The site on the PrcB C-terminal domain-containing protein from Galbibacter posed a mixed chemical problem. Aliphatic side chains on a helix and a neighbouring strand lay beside acids and lysines, so an antibody Fv had to cover a nonpolar patch while accommodating both kinds of charge. All structures and binding outcomes described here were computed predictions, not measurements.

Target: MFSCTEKKNNSEVIQPVEFSTLSQGDLNGNGDEGIEKSKLIITDKKVFTVLLSKMNTINDEVSPIPMVDFDENIVLAVFDDVKSHGGHSIDITKVTEQEDRFLVQIERLNTGGMLTVITQPYHLVMIPKTTKPIIFKEI

Starting Fv: VH: EVQLQQSGAELVRPGASVKLSCTASGFIFTEHYIHWVKQRPEQGLEWIGRIDPEDGDTRYAPKFQDKATITADTSSNTAYLQLSSLTSEDTAVYYCTRYDGNGQLFMAYWGQGTTLTVSS VL: DIQMTQTTSSLSASLGDRVTISCRASQDIKNFVNWYQQKPDGTVKLLIYYANLLQSGVPSRFSGSGSGTDYSLTISNLEQEDIATYFCQQDLRYPYTFGGGTKLEIK

Structure prediction before any mutation:
Amino acid sequence: MFSCTEKKNNSEVIQPVEFSTLSQGDLNGNGDEGIEKSKLIITDKKVFTVLLSKMNTINDEVSPIPMVDFDENIVLAVFDDVKSHGGHSIDITKVTEQEDRFLVQIERLNTGGMLTVITQPYHLVMIPKTTKPIIFKEI
Amino acid sequence: EVQLQQSGAELVRPGASVKLSCTASGFIFTEHYIHWVKQRPEQGLEWIGRIDPEDGDTRYAPKFQDKATITADTSSNTAYLQLSSLTSEDTAVYYCTRYDGNGQLFMAYWGQGTTLTVSS
Amino acid sequence: DIQMTQTTSSLSASLGDRVTISCRASQDIKNFVNWYQQKPDGTVKLLIYYANLLQSGVPSRFSGSGSGTDYSLTISNLEQEDIATYFCQQDLRYPYTFGGGTKLEIK
């Protein structure tokens, strides 16, 4: 029998990628910061400065201002929608390097908070600089 | 290279509907908002709205809430602007744009524009 | 809604000149203002974001300034390729709004 089957592989994990949390929590300006639900890749100090200025428009949410060397690193930022109560989070939980890309796993949670406060969950992380495409995947 | 390629000029009659397209290349379509902007000579530039192609979530300027419908097709990397009940006020050039800076903070990438003429 | 006003609708200048285009917001926009160039063929390009940050690939003869409600774009050493209409735009909050534009011509 001449059957020789090779399964078509999707990109396989080469290694986990270490990442550092720069800031994590909620924006508390009732959405007046003007930040949309988004998944951001920041490779430029000027752009990062603008993002932090938006996040800090109403409250000093990110304090002290994190220092990032963009010659060696990039920032990943995730923002959820504005929520009508607490108990929500959005988090980068895993970063893996694959042959042709970085895969960034995002998890949204709602623990059923009873406090009626308007919040916008976010997570900022730093990873080593890469030229591979970065793909976000929600689990 | 990031590109937004818009559909060609349209000539339509009042009362009709039209659907304009904006096909993206050079970036991951589902990770960036697509915005639409209207330009009339005497009115300048007006923001119509935007879509998150990942989940189809939209936001519109109040002026366009009942005029415009923005959609996206992730299989073809194309955003659409549908305009209904056309009048002469809808004669304009329409641009699609993508925010940039690796953070969706400003409209760094613009399509070439689509001219819509509404005429009897 | 935040209104953006460019009171000068057109201006003429000579090659090599320094020109300043003004933009006023109806309320404090906390430097969340961008400047765009639209060439006569309709192509649009971002020049300046966050009031004074130069977009990558834009010549350094372009600069932005201002704060609060008053902002400006300055073009030093004017070149032929600078024939265009210039728009300010606020992105502090939706709906995003644009100034009426200033058409720059070279005499």

Numbering is sequential along each chain. Initially, heavy-chain Y33, D52 and D55 met the target's E36/K37 loop, heavy-chain Q104 and L105 touched target L40, V47 and V50, and light-chain F32, Y50 and L53 lay along the target helix. Each design was made from, and compared with, the best so far, called the template.

## Design 1

Light-chain Y50Q/L92H made predicted binding much weaker. In the template, Y50 in CDR-L2 packed against target V50 and S53 and hydrogen-bonded to S53, while L92 in CDR-L3 rested on target T57. Both replacements were more polar and may have covered these surfaces poorly, but no reliable pose emerged.

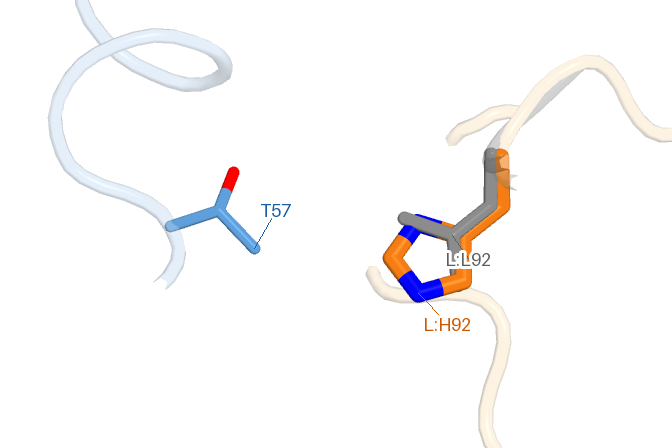
Light-chain L92H beside target T57, with old side chains gray, new ones orange and target residues blue throughout the close-ups. Here and below, any dashes link polar atoms that lie close in one sampled model; the text follows the consensus of the predictions, so the two can differ.

## Design 2

With heavy-chain N102Y and light-chain Y94F, predicted affinity increased. Y102 in CDR-H3, like the asparagine before it, only grazed the target. F94 in CDR-L3 packed against target E36, which the tyrosine had merely brushed, and light-chain D91 gained a backbone hydrogen bond to target K54. Closer seating of CDR-L3 may have helped, although neither edit was tested alone. This design became the template.

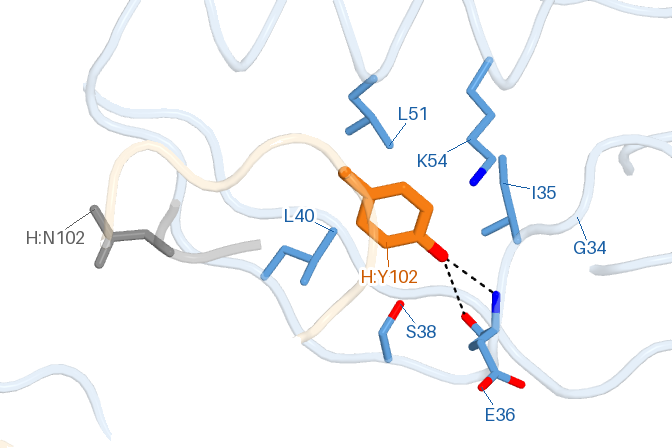
Heavy-chain N102Y with target E36, S38, L40, L51 and K54.

## Design 3

Heavy-chain F106I with light-chain K30S/Y49V/Y50S sharply decreased predicted affinity. F106 had made no steady contact, but K30 had hydrogen-bonded to the target T57 backbone, and both tyrosines had covered target V50. The shorter replacements probably could not reach these partners, though the complex could not be modelled confidently.

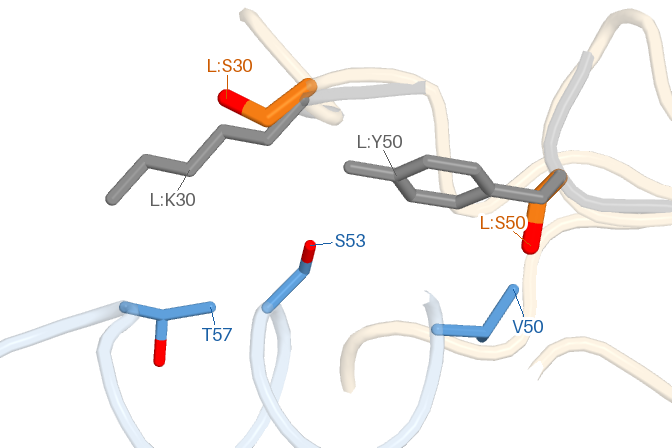
Light-chain Y50S and K30S with target V50, S53 and T57.

## Design 4

Heavy-chain Y33L/L105Q left predicted binding essentially unchanged. Leucine in CDR-H1 still packed on target E36 but lost the tyrosine's hydrogen bond to the K37 backbone, and polar Q105 gave up the contact with target V47. A new hydrogen bond from light-chain Y96 to E36 may have compensated. The template was retained.

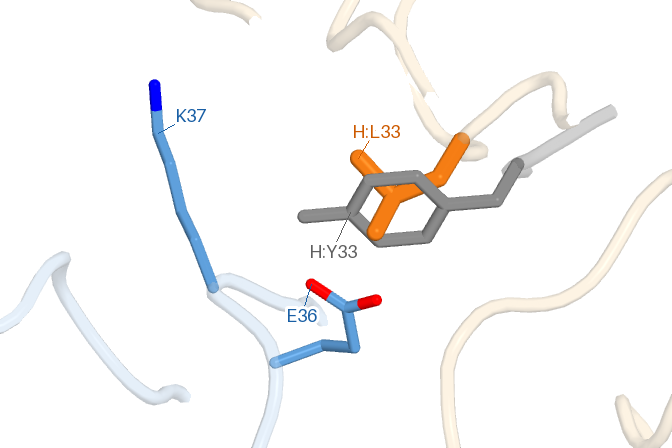
Heavy-chain Y33L with target E36 and K37.

## Design 5

Predicted binding was weaker with heavy-chain E31S/Y99D. Serine lost a glancing contact with target I134, I135 and F136, and position 99 in CDR-H3 made no steady contact before or after. Heavy-chain Y102 even gained packing on target I42 and V47, so the contacts did not explain the decline.

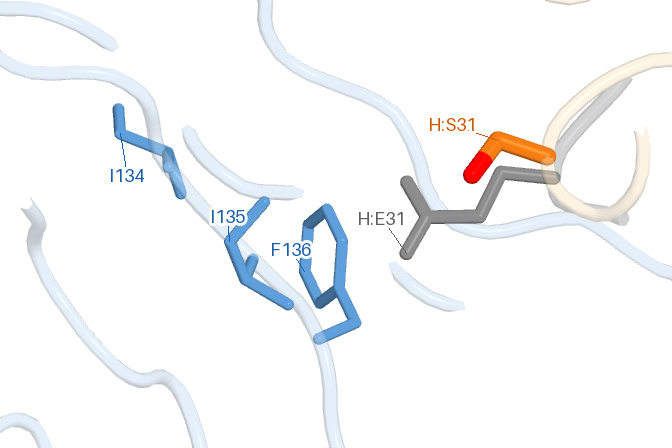
Heavy-chain E31S with target I134, I135 and F136.

## Design 6

Heavy-chain Y33W/D52F with light-chain F32W/L53H gave much weaker predicted binding. Phenylalanine could not replace the salt bridge from D52 to target K37. The tryptophans added bulk where Y33 had met target E36 and F32 had met S53, K54 and T57, while histidine replaced the leucine resting on target K46. Without a dependable pose, charge loss and crowding remained only possible causes.

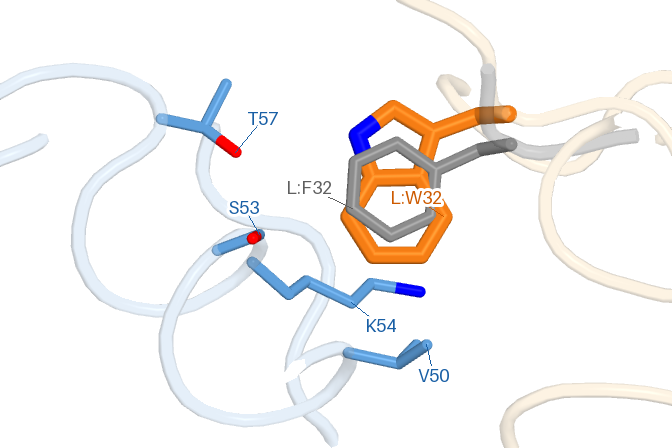
Light-chain F32W with target V50, S53, K54 and T57.

## Design 7

Heavy-chain Y33F with light-chain L92V decreased predicted affinity. F33 kept its packing on target E36 but lacked the hydroxyl that had bonded to the K37 backbone. V92, like leucine, only skimmed target E33, G34 and K54. Design 4 had lost the same bond without net cost, so that loss was at most a partial explanation.

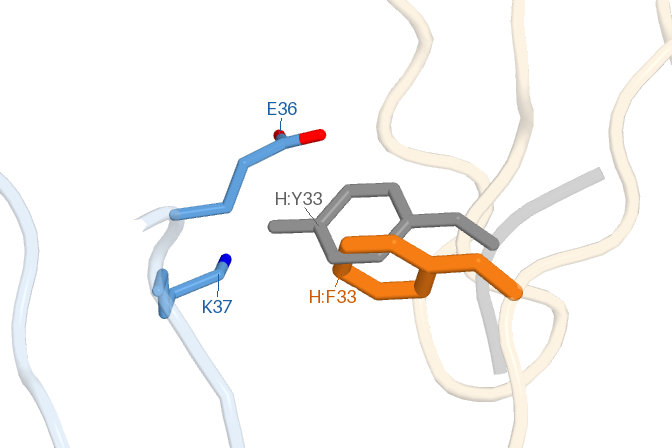
Heavy-chain Y33F with target E36 and K37.

## Design 8

Predicted affinity fell steeply with heavy-chain Y33S/Y102F/G103F and light-chain Y50A. The edits removed rings that had packed on target E36 and on V50 and S53, and added one where G103 had lightly touched target V47. Y102 had been peripheral. No convincing pose was found, leaving the contributions unresolved.

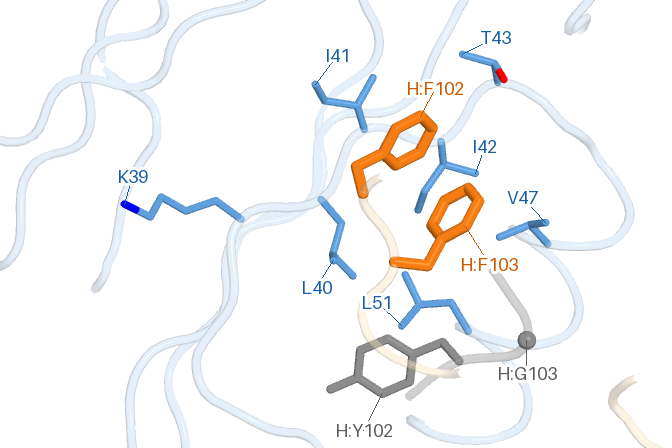
Heavy-chain Y102F and G103F with target L40, I42, V47 and L51.

## Design 9

Heavy-chain Y33K/D52E/Y102T/L105F produced no clear change in predicted affinity. Lysine, with a long aliphatic stem and a donor at its tip, reproduced the tyrosine's packing on target E36 and its bond to the K37 backbone. E52 kept the K37 salt bridge but approached the like-charged E36. T102 remained peripheral, and F105 lost the contact with target V47. The template stayed.

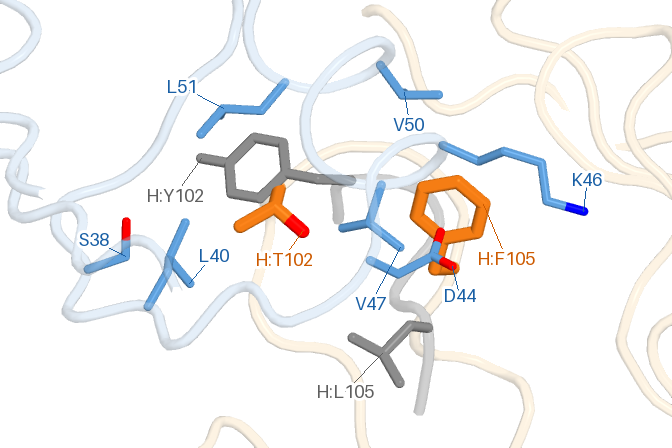
Heavy-chain Y102T and L105F with target L40, V47, V50 and L51.

## Design 10

Heavy-chain E31S/D100N/G103V/M107L made predicted binding much stronger. Where glycine had scarcely reached target V47, V103 packed on both I42 and V47, a plausible match of a small branched side chain to an aliphatic patch. N100 newly brushed V47, while S31 and L107 made no steady contact. Heavy-chain D57 also gained a salt bridge to target K37, and heavy-chain Y99 packed on and hydrogen-bonded to E36. No single edit could be credited, and all four entered the template.

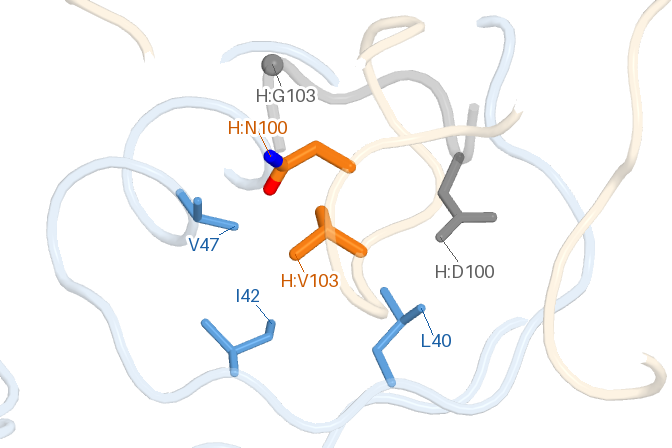
Heavy-chain G103V and D100N with target L40, I42 and V47.

## Design 11

Heavy-chain V103L with light-chain Y49F/Y50F/L53K greatly decreased predicted affinity. The longer L103 left target I42 and lay on V47, V50 and L51. Both phenylalanines kept their packing, but F50 could not hydrogen-bond to target S53, and K53 put a positive charge against target K46. Heavy-chain Y99 also lost E36. New hydrogen bonds from heavy-chain Q104 to target E36 and S38 apparently did not offset these changes.

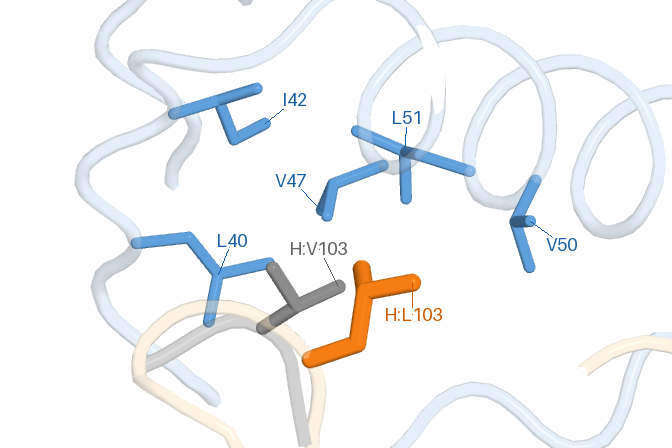
Heavy-chain V103L with target I42, V47, V50 and L51.

## Design 12

Much weaker binding was predicted for heavy-chain D52V/V103A/L105F with light-chain F32L. Uncharged V52 lost the salt bridge to target K37, as did heavy-chain D57. Alanine seemed too short to pack on target I42 and V47, F105 kept L51 and K54 but lost V50, and L32 held only K54 of its three helix-side partners. The interface had thinned in both its charged and nonpolar parts.

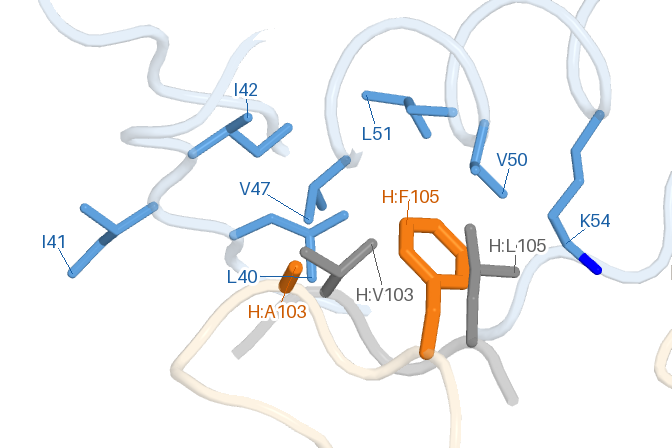
Heavy-chain L105F and V103A with target I42, V47, V50, L51 and K54.

## Design 13

Heavy-chain Y33D/Y102R with light-chain F32Y/R93Q lowered predicted affinity severely. Aspartate replaced a ring that had packed on target E36, possibly causing repulsion, and Y32 added a hydroxyl where phenylalanine had met target S53, K54 and T57. Y102 and R93 had made only marginal contacts. The pose was too uncertain to confirm a cause.

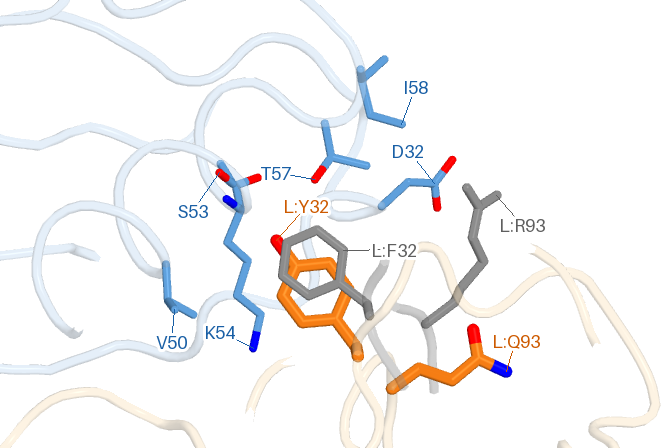
Light-chain F32Y and R93Q with target D32, S53, K54, T57 and I58.

## Design 14

With heavy-chain Y99N and light-chain F32I/D91Y/F94I, predicted binding was far weaker. N99 no longer reached target E36, and Y91 lost the backbone hydrogen bond to target K54. The isoleucines covered less than the flat rings had, I32 losing target S53 and T57 and I94 losing G34. Heavy-chain D52 also lost its salt bridge to K37, although heavy-chain R59 gained one to target D81.

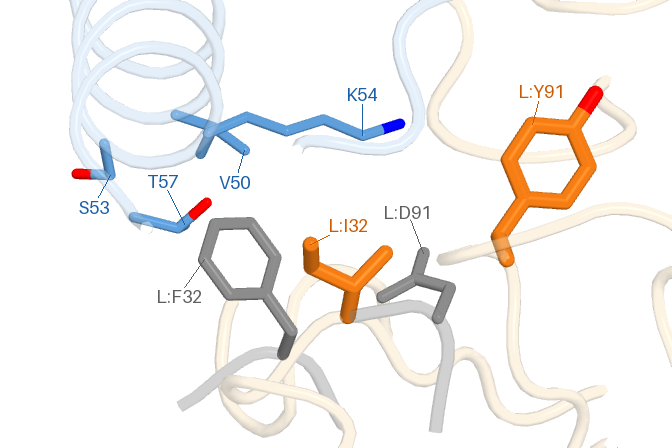
Light-chain F32I and D91Y with target V50, S53, K54 and T57.

## Design 15

A large decrease in predicted affinity followed heavy-chain Q104D/F106S with light-chain F32T/Y50L. Aspartate introduced a charge where Q104 had packed on the nonpolar target L40, and serine replaced a ring that had grazed V47 and V50. The light chain lost both rings flanking target S53. Poorer nonpolar coverage was a likely cause, but no trustworthy pose was obtained.

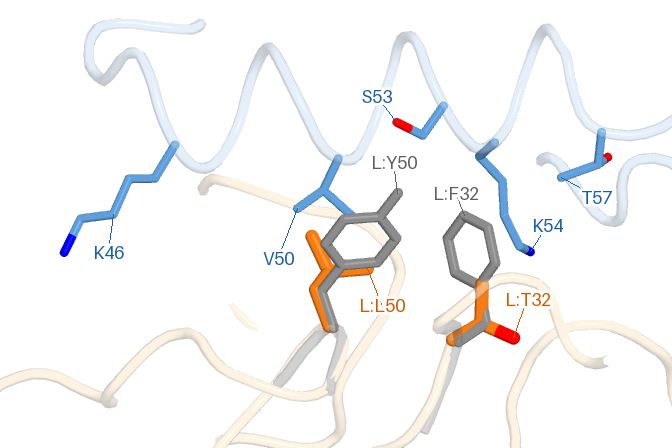
Light-chain F32T and Y50L with target V50, S53, K54 and T57.

## Design 16

Heavy-chain Y33W/Y102K weakened predicted binding substantially. W33 still packed on target E36 but lost the bond to the K37 backbone, while K102 packed on target I41, which tyrosine had only brushed. Heavy-chain D52 and D57 both lost their salt bridges to K37, perhaps because the larger ring shifted this region. New polar contacts with target E36 and D32 did not appear to compensate.

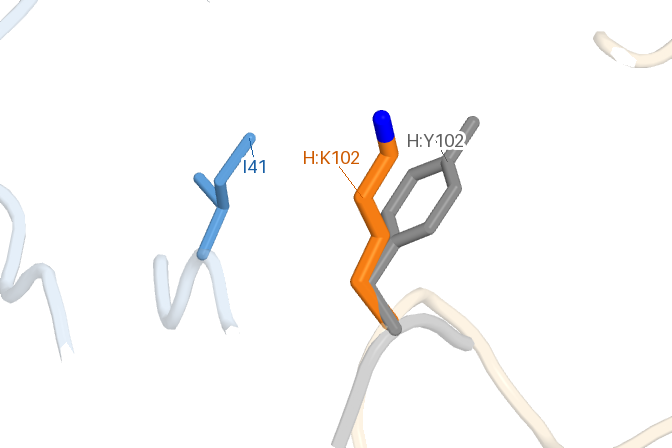
Heavy-chain Y102K with target I41.

## The final design and the site's preferences

Design 10 was the best overall, with a confidently modelled interface and much stronger predicted binding than the start. It carried heavy-chain E31S/D100N/N102Y/G103V/M107L and light-chain Y94F.

Final Fv: VH: EVQLQQSGAELVRPGASVKLSCTASGFIFTSHYIHWVKQRPEQGLEWIGRIDPEDGDTRYAPKFQDKATITADTSSNTAYLQLSSLTSEDTAVYYCTRYNGYVQLFLAYWGQGTTLTVSS VL: DIQMTQTTSSLSASLGDRVTISCRASQDIKNFVNWYQQKPDGTVKLLIYYANLLQSGVPSRFSGSGSGTDYSLTISNLEQEDIATYFCQQDLRFPYTFGGGTKLEIK

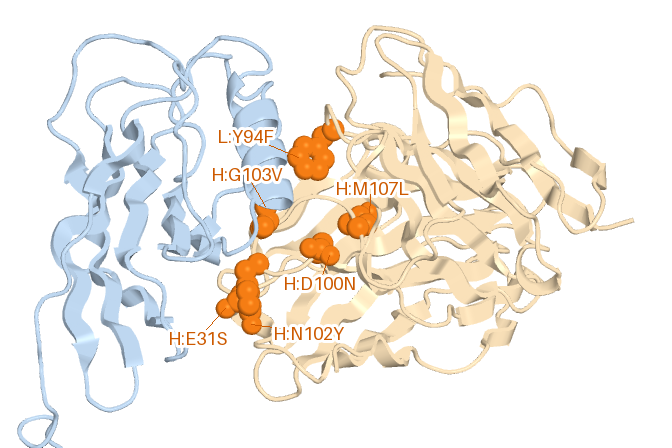
The final complex, with the target pale blue, the binder pale orange and side chains that differ from the start shown as orange spheres.

Because edits always came in groups, the preferences at individual positions remained inferences. At the charged end of the site, the predictions favored heavy-chain carboxylates at 52, 55 and 57 around target K37 and at 54 beside K39. Target E36 was met by heavy-chain R50, Y33 and Y99 and light-chain F94. Heavy-chain position 33 suited a side chain able both to pack and to donate a hydrogen bond, although leucine was tolerated in one combination.

On the nonpolar patch, the predictions favored heavy-chain valine at 103 against target I42 and V47, with uncharged Q104 on L40 and the more replaceable L105 on the helix. They also favored light-chain F32, Y49 and Y50 along that helix, with the Y50 hydroxyl bonded to target S53, and light-chain K30 reaching the T57 backbone.

The changes to avoid were replacing light-chain F32 or Y50, resizing heavy-chain V103, removing the charge at heavy-chain 52, and putting tryptophan or a short polar residue at heavy-chain 33. Every design containing one of these had much weaker predicted binding.